Editing a nanobody against a Microgenomates carrier domain

The surface covered by this nanobody was a helical face and a neighbouring loop, where nonpolar side chains mingled with polar ones. It belonged to a carrier domain-containing protein from the Microgenomates group. All structures and binding effects described here were computed, and none was measured.

Target sequence: MDKKSQIIKRLAEHIGVEPEDIDEDDAFLTDLHMNPMEMSDFVHSLTSLDLDVSHLNLAEIETIADLLEALGAVELS

Starting nanobody: QVQLVESGGGLVQAGGSLRLSCAASGFTSPPDEMYWYRQAPGKEREWVAAILISFNFIEYADSVKGRFTISRDNAKNTVYLQMNSLKPEDTAVYYCYVYNGRKYWGQGTQVTVSA

The two are predicted to dock like this:
């Protein structure tokens, strides 16, 4: 399972939905209704996937796609 | 021993301002994630504002955007909540919350906004 799929699965588990129900264009605060504490908990959990979250700038991360790009978990075409 | 001490609450007329403080002590390293919550009588505790230093993230609940400002004085390990244009609906006990690998809550400070 690639990193993108692992991140989406972890998010789905965190918010209680199926991975298939997650749209990469969903915004964490407004579409997924995650408050900053829930976002922080989720982001910290990604260290178990061997991802470096220490450099994330959450002010620039609105959507799931933004997070995936910041973590380098996007597919090259 | 970790302590969170809120202060600055009180009674104010609608349209007025208050500044809440949360002084954090006893942490082995400065807390990085600090939050304000509030609980009105008969309601569940709700998130108000957050400041996450390492993540460069400041955000507010929709009901307070444009009126409240969270800030931090790193030298004093103190987080502030500047509350302007207060409404009776802002009446609640305001709690400081800190995450630093563990979850810590303050005892709360009462804010009462009269019509």
């Amino acid at each position: 399972m690639d990193k993108k799929s692992q991140i989406i699965k972890r998010l789905a588990e965190h918010i209680g939905v199926e991975p298939e129900d997650i749209d990469e264009d969903d915004a964490f605060l407004t579409d997924l209704h995650m408050n900053p504490m829930e976002m922080s908990d989720f982001v910290h959990s990604l260290t178990s996937l061997d991802l470096d979250v220490s450099h994330l700038n959450l002010a620039e991360i609105e959507t799931i796609a933004d997070l995936l790009e910041a973590l380098g978990a996007v597919e090259l075409s | 021993q970790v302590q969170l001490v809120e202060s600055g609450g009180g009674l104010v007329q609608a349209g007025g301002s208050l500044r809440l403080s949360c002084a954090a002590s006893g942490f082995t390293s400065p807390p990085d994630e600090m939050y304000w919550y509030r609980q009105a009588p008969g309601k569940e505790r709700e998130w108000v504002a957050a400041i996450l230093i390492s993540f460069n993230f400041i955000e507010y609940a929709d009901s307070v955007k444009g009126r409240f400002t969270i800030s931090r004085d790193n030298a004093k390990n103190t987080v502030y909540l500047q509350m302007n244009s207060l409404k009776p609906e802002d009446t609640a006990v305001y709690y400081c919350y800190v995450y630093n690998g563990r979850k810590y809550w303050g005892q709360g400070t009462q804010v009462t906004v009269s019509a």

Residues are numbered sequentially along each chain, without an antibody numbering scheme. In the starting model, the target's helix from Pro36 to His44 met all three of the nanobody's binding loops, CDR1, CDR2 and CDR3, along with framework residues Tyr37 and Trp47. CDR2 also reached the target's Leu29 and its stretch from Leu56 to Leu58. A script chose the edits and applied each set to the best design so far, called the current lead.

Trial 1 made Glu33Ser in CDR1, where the glutamate hydrogen-bonded to the target's Ser40 and His44. Following this edit, the complex was predicted to be much less stable, and the starting design remained the current lead. The variant could not be placed reliably on the target. Serine was probably too short to reach the same partners.

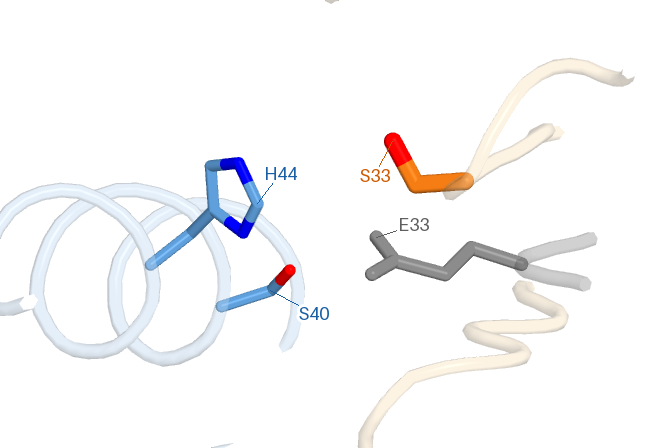
Glu33Ser near target Ser40 and His44, with the old side chain gray, the new one orange and target residues blue. These views use one predicted model apiece and draw its polar contacts as dashes; some don't hold up in repeat predictions, and the text doesn't count them.

Trial 2 combined Leu52Ile + Phe55Tyr + Tyr97Arg. In CDR2, Leu52 grazed target Pro36, Ser40 and Leu58, while Phe55 lay against target Val43, His44, Leu56 and Leu58, sharing a backbone hydrogen bond with the last. Tyr97 in CDR3 rested on target Met37. For this binder, the set was predicted to hinder binding severely, and it was dropped. No convincing bound structure emerged. A hydroxyl or a charge may have been unwelcome at these largely nonpolar contacts.

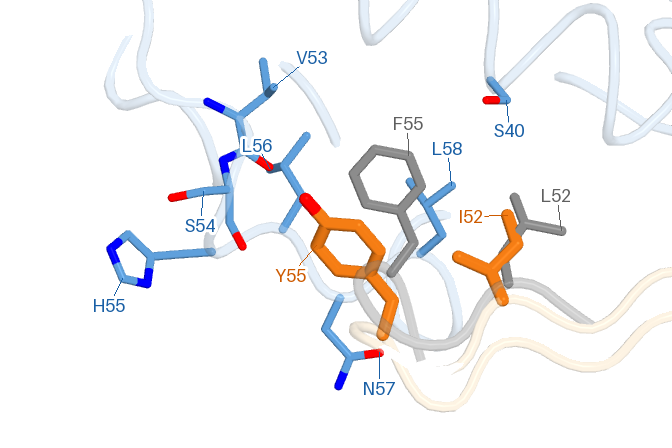
Phe55Tyr and Leu52Ile, overlaid on the earlier pose, with target Ser40 and Val53 through Leu58.

Trial 3 made Phe57Trp + Glu59Val in CDR2. Phe57 touched target Pro36 and Leu58, and Glu59 lay against target Leu29. The predicted consequence for complex formation was a large gain, and this became the current lead. Trp57 kept the old ring's partners and added target Leu29, Met39 and Ala59, while Val59 settled on target Pro36. A broader ring and the removal of a charge plausibly suited this greasy patch, though neither edit was tested alone.

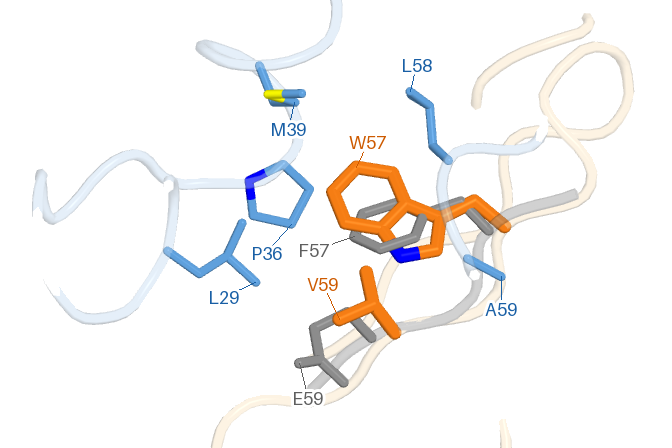
Phe57Trp and Glu59Val with target Leu29, Pro36, Met39, Leu58 and Ala59.

Trial 4 made Leu52Ile + Ile53Pro + Ser54Arg in CDR2. Leu52 brushed target Ser40, Ile53 had no lasting contact, and the binder's Ser54 skimmed the target's Ser54 and Leu56. The modelled complex was far less stable, so the edits were discarded. Ile52 met target Pro36, Arg54 hydrogen-bonded to target Ser40, and Phe55 also reached that serine, but Glu33 and Phe55 both lost target His44. Proline, itself without a steady contact, may have distorted the loop.

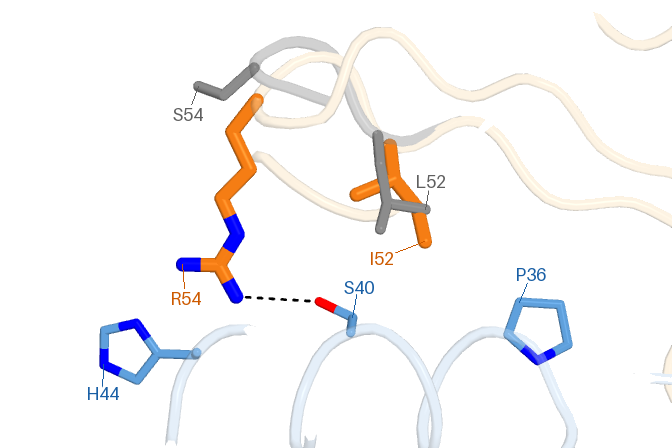
Ser54Arg and Leu52Ile with target Pro36, Ser40 and His44.

Trial 5 tested Phe55Asp, replacing the ring that sat against target Val43, His44 and Leu58. The edit was predicted to hinder binding greatly and was not kept. The model found no dependable docking position, probably because a small, charged side chain could not cover the nonpolar surface the ring had occupied.

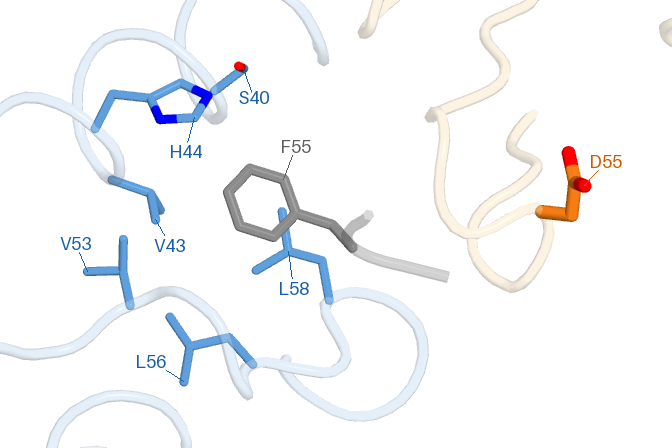
Phe55Asp, overlaid on the earlier pose, with target Val43, His44 and Leu58.

Trial 6 combined Glu33Thr + Val59Met + Tyr97Trp. Glu33 hydrogen-bonded to target Ser40 and His44, Val59 touched target Pro36, and Tyr97 touched target Met37. The computed result for complex formation was a large loss, leaving the current lead in place. The bound arrangement was uncertain. Shortening residue 33 was a plausible cause, given trial 1, but the two bulkier replacements could also have contributed.

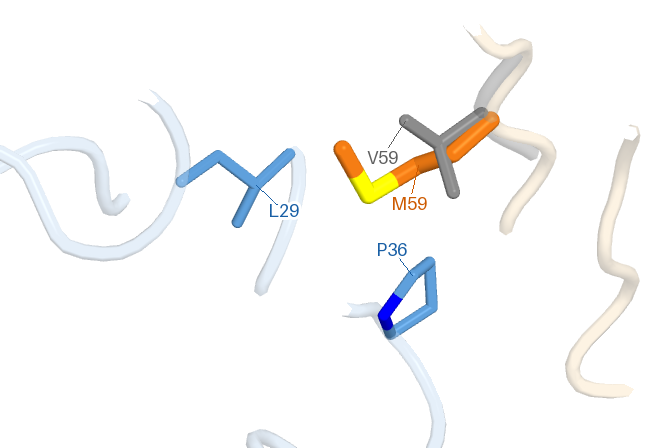
Val59Met, overlaid on the earlier pose, with target Leu29 and Pro36.

Trial 7 made Ser54Arg alone, at a binder position in light contact with the target's Ser54 and Leu56. Following the edit, the complex was predicted to be less stable, and serine stayed. Arginine only grazed those residues and target His44, so the long, charged chain apparently gained little to offset the cost of accommodating it.

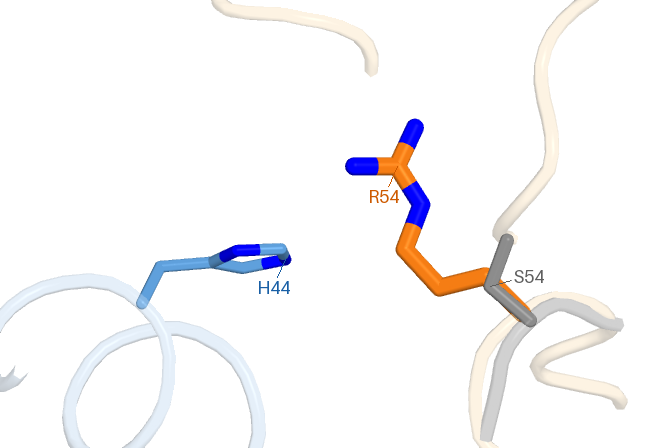
Ser54Arg with target His44.

Trial 8 paired Leu52Asn + Phe55Arg. Leu52 lightly touched target Ser40, and Phe55 covered target Val43, His44 and Leu58. The pair was expected to hinder binding severely and was set aside. No trustworthy complex was obtained. As in trial 5, exchanging the ring for a charge was a likely cause, although the polar Asn52 may have shared the blame.

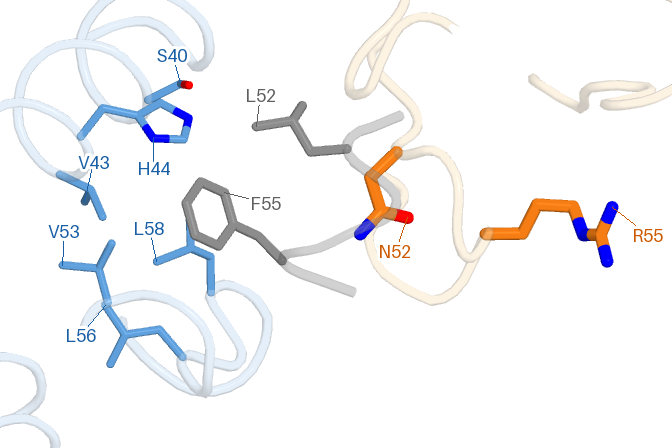
Phe55Arg and Leu52Asn, overlaid on the earlier pose, with target Ser40, Val43, His44 and Leu58.

Trial 9 made Tyr97Met, where the CDR3 tyrosine leaned on target Met37. The predicted effect on complex formation was a gain, and Met97 joined the current lead. It made only faint contact with Met37, but the binder's Tyr99 now lay against that residue and hydrogen-bonded to target Asp41, while Phe55 gained target Ser40. The slimmer, flexible side chain may have let its neighbours settle closer.

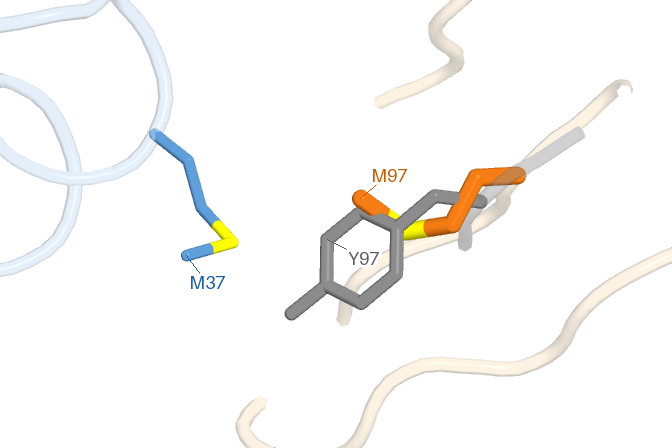
Tyr97Met with target Met37.

Trial 10 combined Leu52Ile + Ser54Arg + Asn56Phe. Leu52 skimmed target Pro36 and Ser40, the binder's Ser54 skimmed target Ser54 and Leu56, and Asn56 in CDR2 lay against target Asn57 and hydrogen-bonded to it. The modelled complex was about equally stable, so the current lead stood. Ile52 pressed on target Pro36, Arg54 made only glancing contacts, and Phe56 met target Asn57 without the hydrogen bond. Phe55 traded target His44 for Val53. Gains and losses may have cancelled.

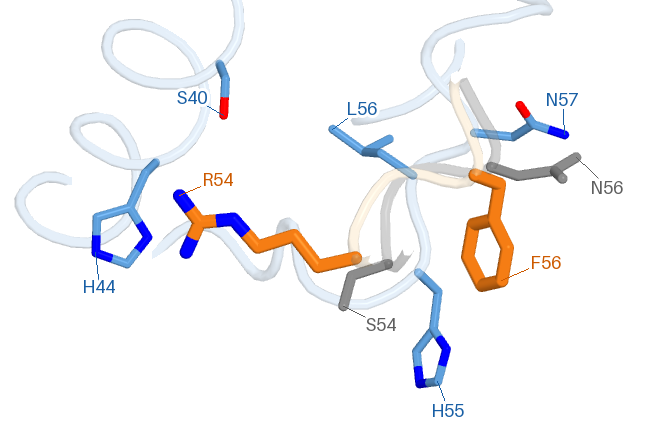
Asn56Phe and Ser54Arg with target Ser40, His44, Leu56 and Asn57.

Trial 11 made Leu52Thr + Phe55His + Asn56Lys. Leu52 brushed target Pro36 and Ser40, Phe55 covered target Ser40, Val43, His44 and Leu58, and Asn56 bonded to target Asn57. These edits were predicted to hinder binding greatly and were dropped. The nanobody had no well-defined placement. All three replacements were polar or charged, which probably left CDR2 a poor match for the nonpolar surface beneath it.

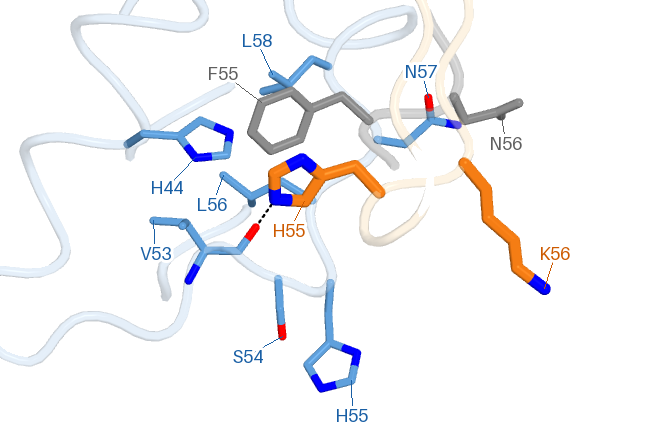
Phe55His and Asn56Lys with target His44 and Val53 through Leu58.

Trial 12 paired Ser54Arg + Asn56Phe, changing the serine that grazed target Ser54 and Leu56 and the asparagine bonded to target Asn57. The computed consequence for complex formation was a loss, and the pair was not kept. Arg54 remained peripheral, and Phe56 touched Asn57 without a hydrogen bond. This variant differed from trial 10 only in lacking Leu52Ile, suggesting that isoleucine had compensated there.

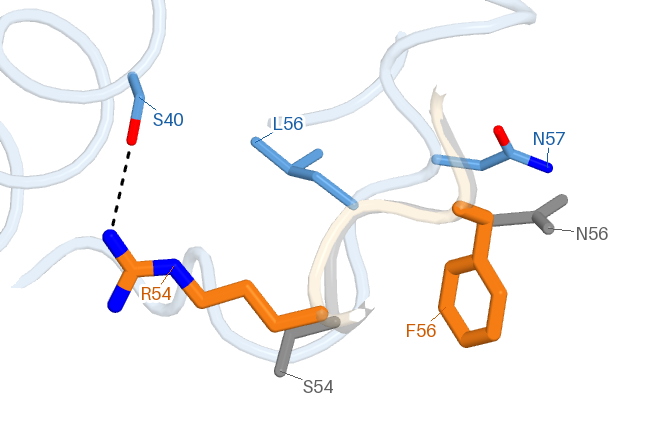
Asn56Phe and Ser54Arg with target Ser40, Leu56 and Asn57.

Trial 13 combined Tyr35Val + Leu52Ile + Asn56Phe. Tyr35 in CDR1 lay on target Pro36 and Met37, Leu52 brushed target Pro36 and Ser40, and Asn56 bonded to target Asn57. Following these edits, the complex was predicted to be more stable, and all three entered the current lead. Val35 kept target Met37, Ile52 grazed Ser40, and Phe56 rested on Asn57. Trp47 gained target Met37 and Phe55 gained target Val53. However, Tyr99 lost target Met37 and Asp41, while Glu33 lost its bond to Ser40 and sat near the similarly charged Asp41. Better nonpolar packing may have outweighed the lost hydrogen bonds, but no single edit could be credited.

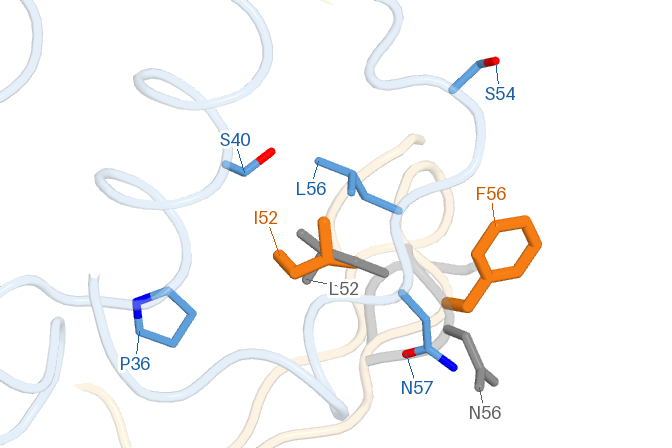
Asn56Phe and Leu52Ile with target Pro36, Ser40, Leu56 and Asn57.

Trial 14 made Asp32Asn + Val35Ile + Ser54Ile. Asp32 in CDR1 skimmed target Ser40 and His44, Val35 lay on target Met37, and the binder's Ser54 grazed target His44 and Leu56. The set was predicted to hinder binding and was discarded. All three new side chains made only faint contacts. Glu33 regained its bond to target Ser40, and target Met37 exchanged the binder's Trp47 for Tyr99 and Lys103. Looser packing by residues 35 and 47 may have been the cost.

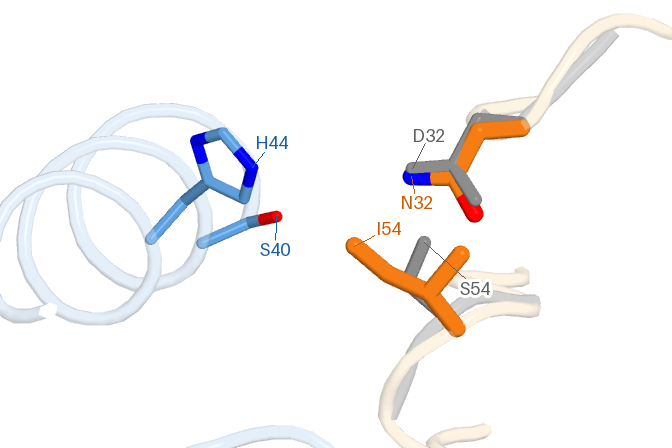
Ser54Ile and Asp32Asn with target Ser40 and His44.

Trial 15 paired Glu33Asp + Phe56Tyr. Glu33 lay against target Met37 and near Asp41, while Phe56 rested on target Asn57. The predicted result for complex formation was a large loss, and the current lead held. Asp33 still touched Met37 and Tyr56 still touched Asn57, so the contacts did not explain the drop.

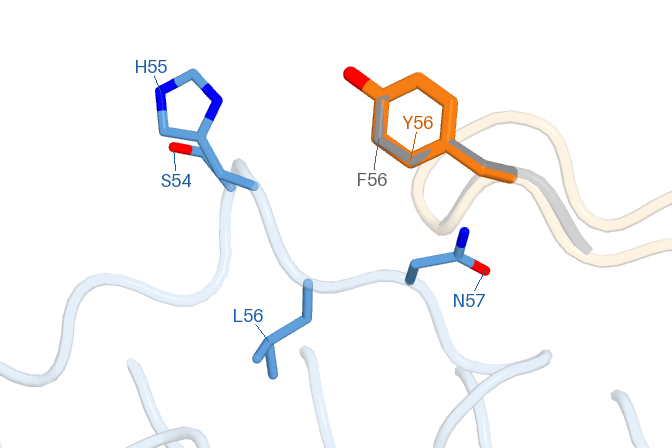
Phe56Tyr with target Ser54, His55, Leu56 and Asn57.

Trial 16 made Asp32Tyr + Ile52Met. Both old residues lightly touched target Ser40, and Asp32 also brushed target His44. The modelled complex was much less stable, and neither edit was retained. Tyr32 found no steady partner, while Met52 reached target Pro36 and Met37. Met97 and Tyr99 gained contact with Met37 as Val35 and Trp47 lost it. That rearrangement may have been costly, even though Glu33 bonded to target Ser40 again and moved clear of Asp41.

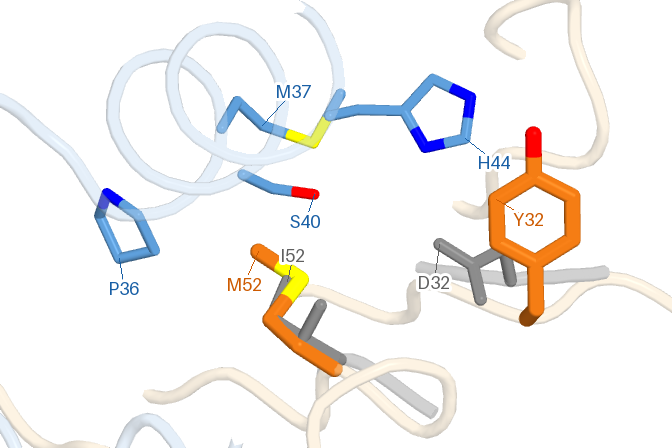
Ile52Met and Asp32Tyr with target Pro36, Met37, Ser40 and His44.

Trial 17 tested Phe55Leu, where the ring contacted target Ser40, Val43, His44, Val53 and Leu58. For this binder, the edit was predicted to hinder binding severely, so phenylalanine stayed. Leucine kept the backbone hydrogen bond and every partner except Val53. Glu33 bonded to target Ser40 and Ile52 closed on target Pro36 and Ser40, but Val35 and Trp47 lost target Met37. The site seemed to favor a broad, flat ring over a smaller nonpolar group.

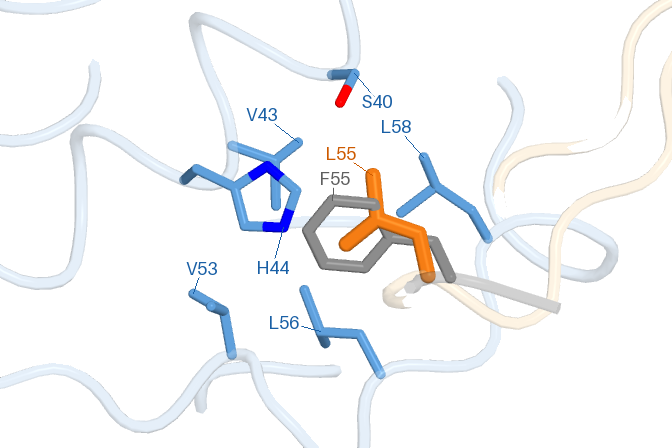
Phe55Leu with target Ser40, Val43, His44, Val53 and Leu58.

Trial 18 made Phe56Asp, replacing the ring that lay on target Asn57. The computed consequence for complex formation was a loss, and the edit was dropped. Asp56 had no lasting contact, and Phe55 lost both target Val53 and its backbone bond to Leu58. Ile52 gained target Pro36 and the binder's Ser54 hydrogen-bonded to target His44, apparently too little to offset the loosened edge of CDR2.

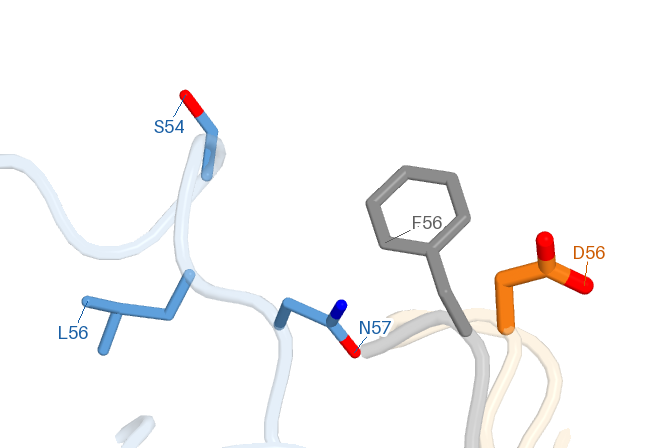
Phe56Asp with target Ser54, Leu56 and Asn57.

The best design overall came from trial 13 and carried Tyr35Val + Leu52Ile + Asn56Phe + Phe57Trp + Glu59Val + Tyr97Met. It was predicted to bind far better than the starting nanobody, with a confidently modelled interface.

Final nanobody: QVQLVESGGGLVQAGGSLRLSCAASGFTSPPDEMVWYRQAPGKEREWVAAIIISFFWIVYADSVKGRFTISRDNAKNTVYLQMNSLKPEDTAVYYCMVYNGRKYWGQGTQVTVSA

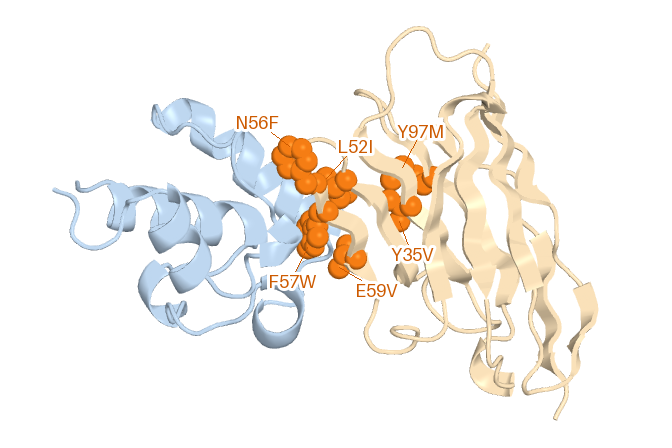
The whole final complex, with the target pale blue, the binder pale orange and side chains that differ from the start as orange spheres.

Against this target, the predictions favored a largely nonpolar interface built around aromatic residues in CDR2. Phe55 covered the patch around target Val43, His44 and Val53 while making a backbone hydrogen bond to Leu58. Trp57 spread from target Leu29 and Pro36 to Met39, Leu58 and Ala59, with the small, uncharged Val59 beside it. Phe56 lay on target Asn57 and fared better than aspartate, although its advantage over asparagine was never isolated. Around target Pro36 and Met37, the favored arrangement combined framework Trp47 with compact Val35 and Ile52, and methionine in place of tyrosine at binder position 97.

The predictions also favored keeping Glu33 and Phe55, since every variant that replaced either fared far worse, though many carried other edits too. They argued against arginine at binder position 54 and against changes that pulled Val35 and Trp47 away from target Met37. New hydrogen bonds appeared in several losing designs, so the models gave little reason to seek them at the expense of close nonpolar packing.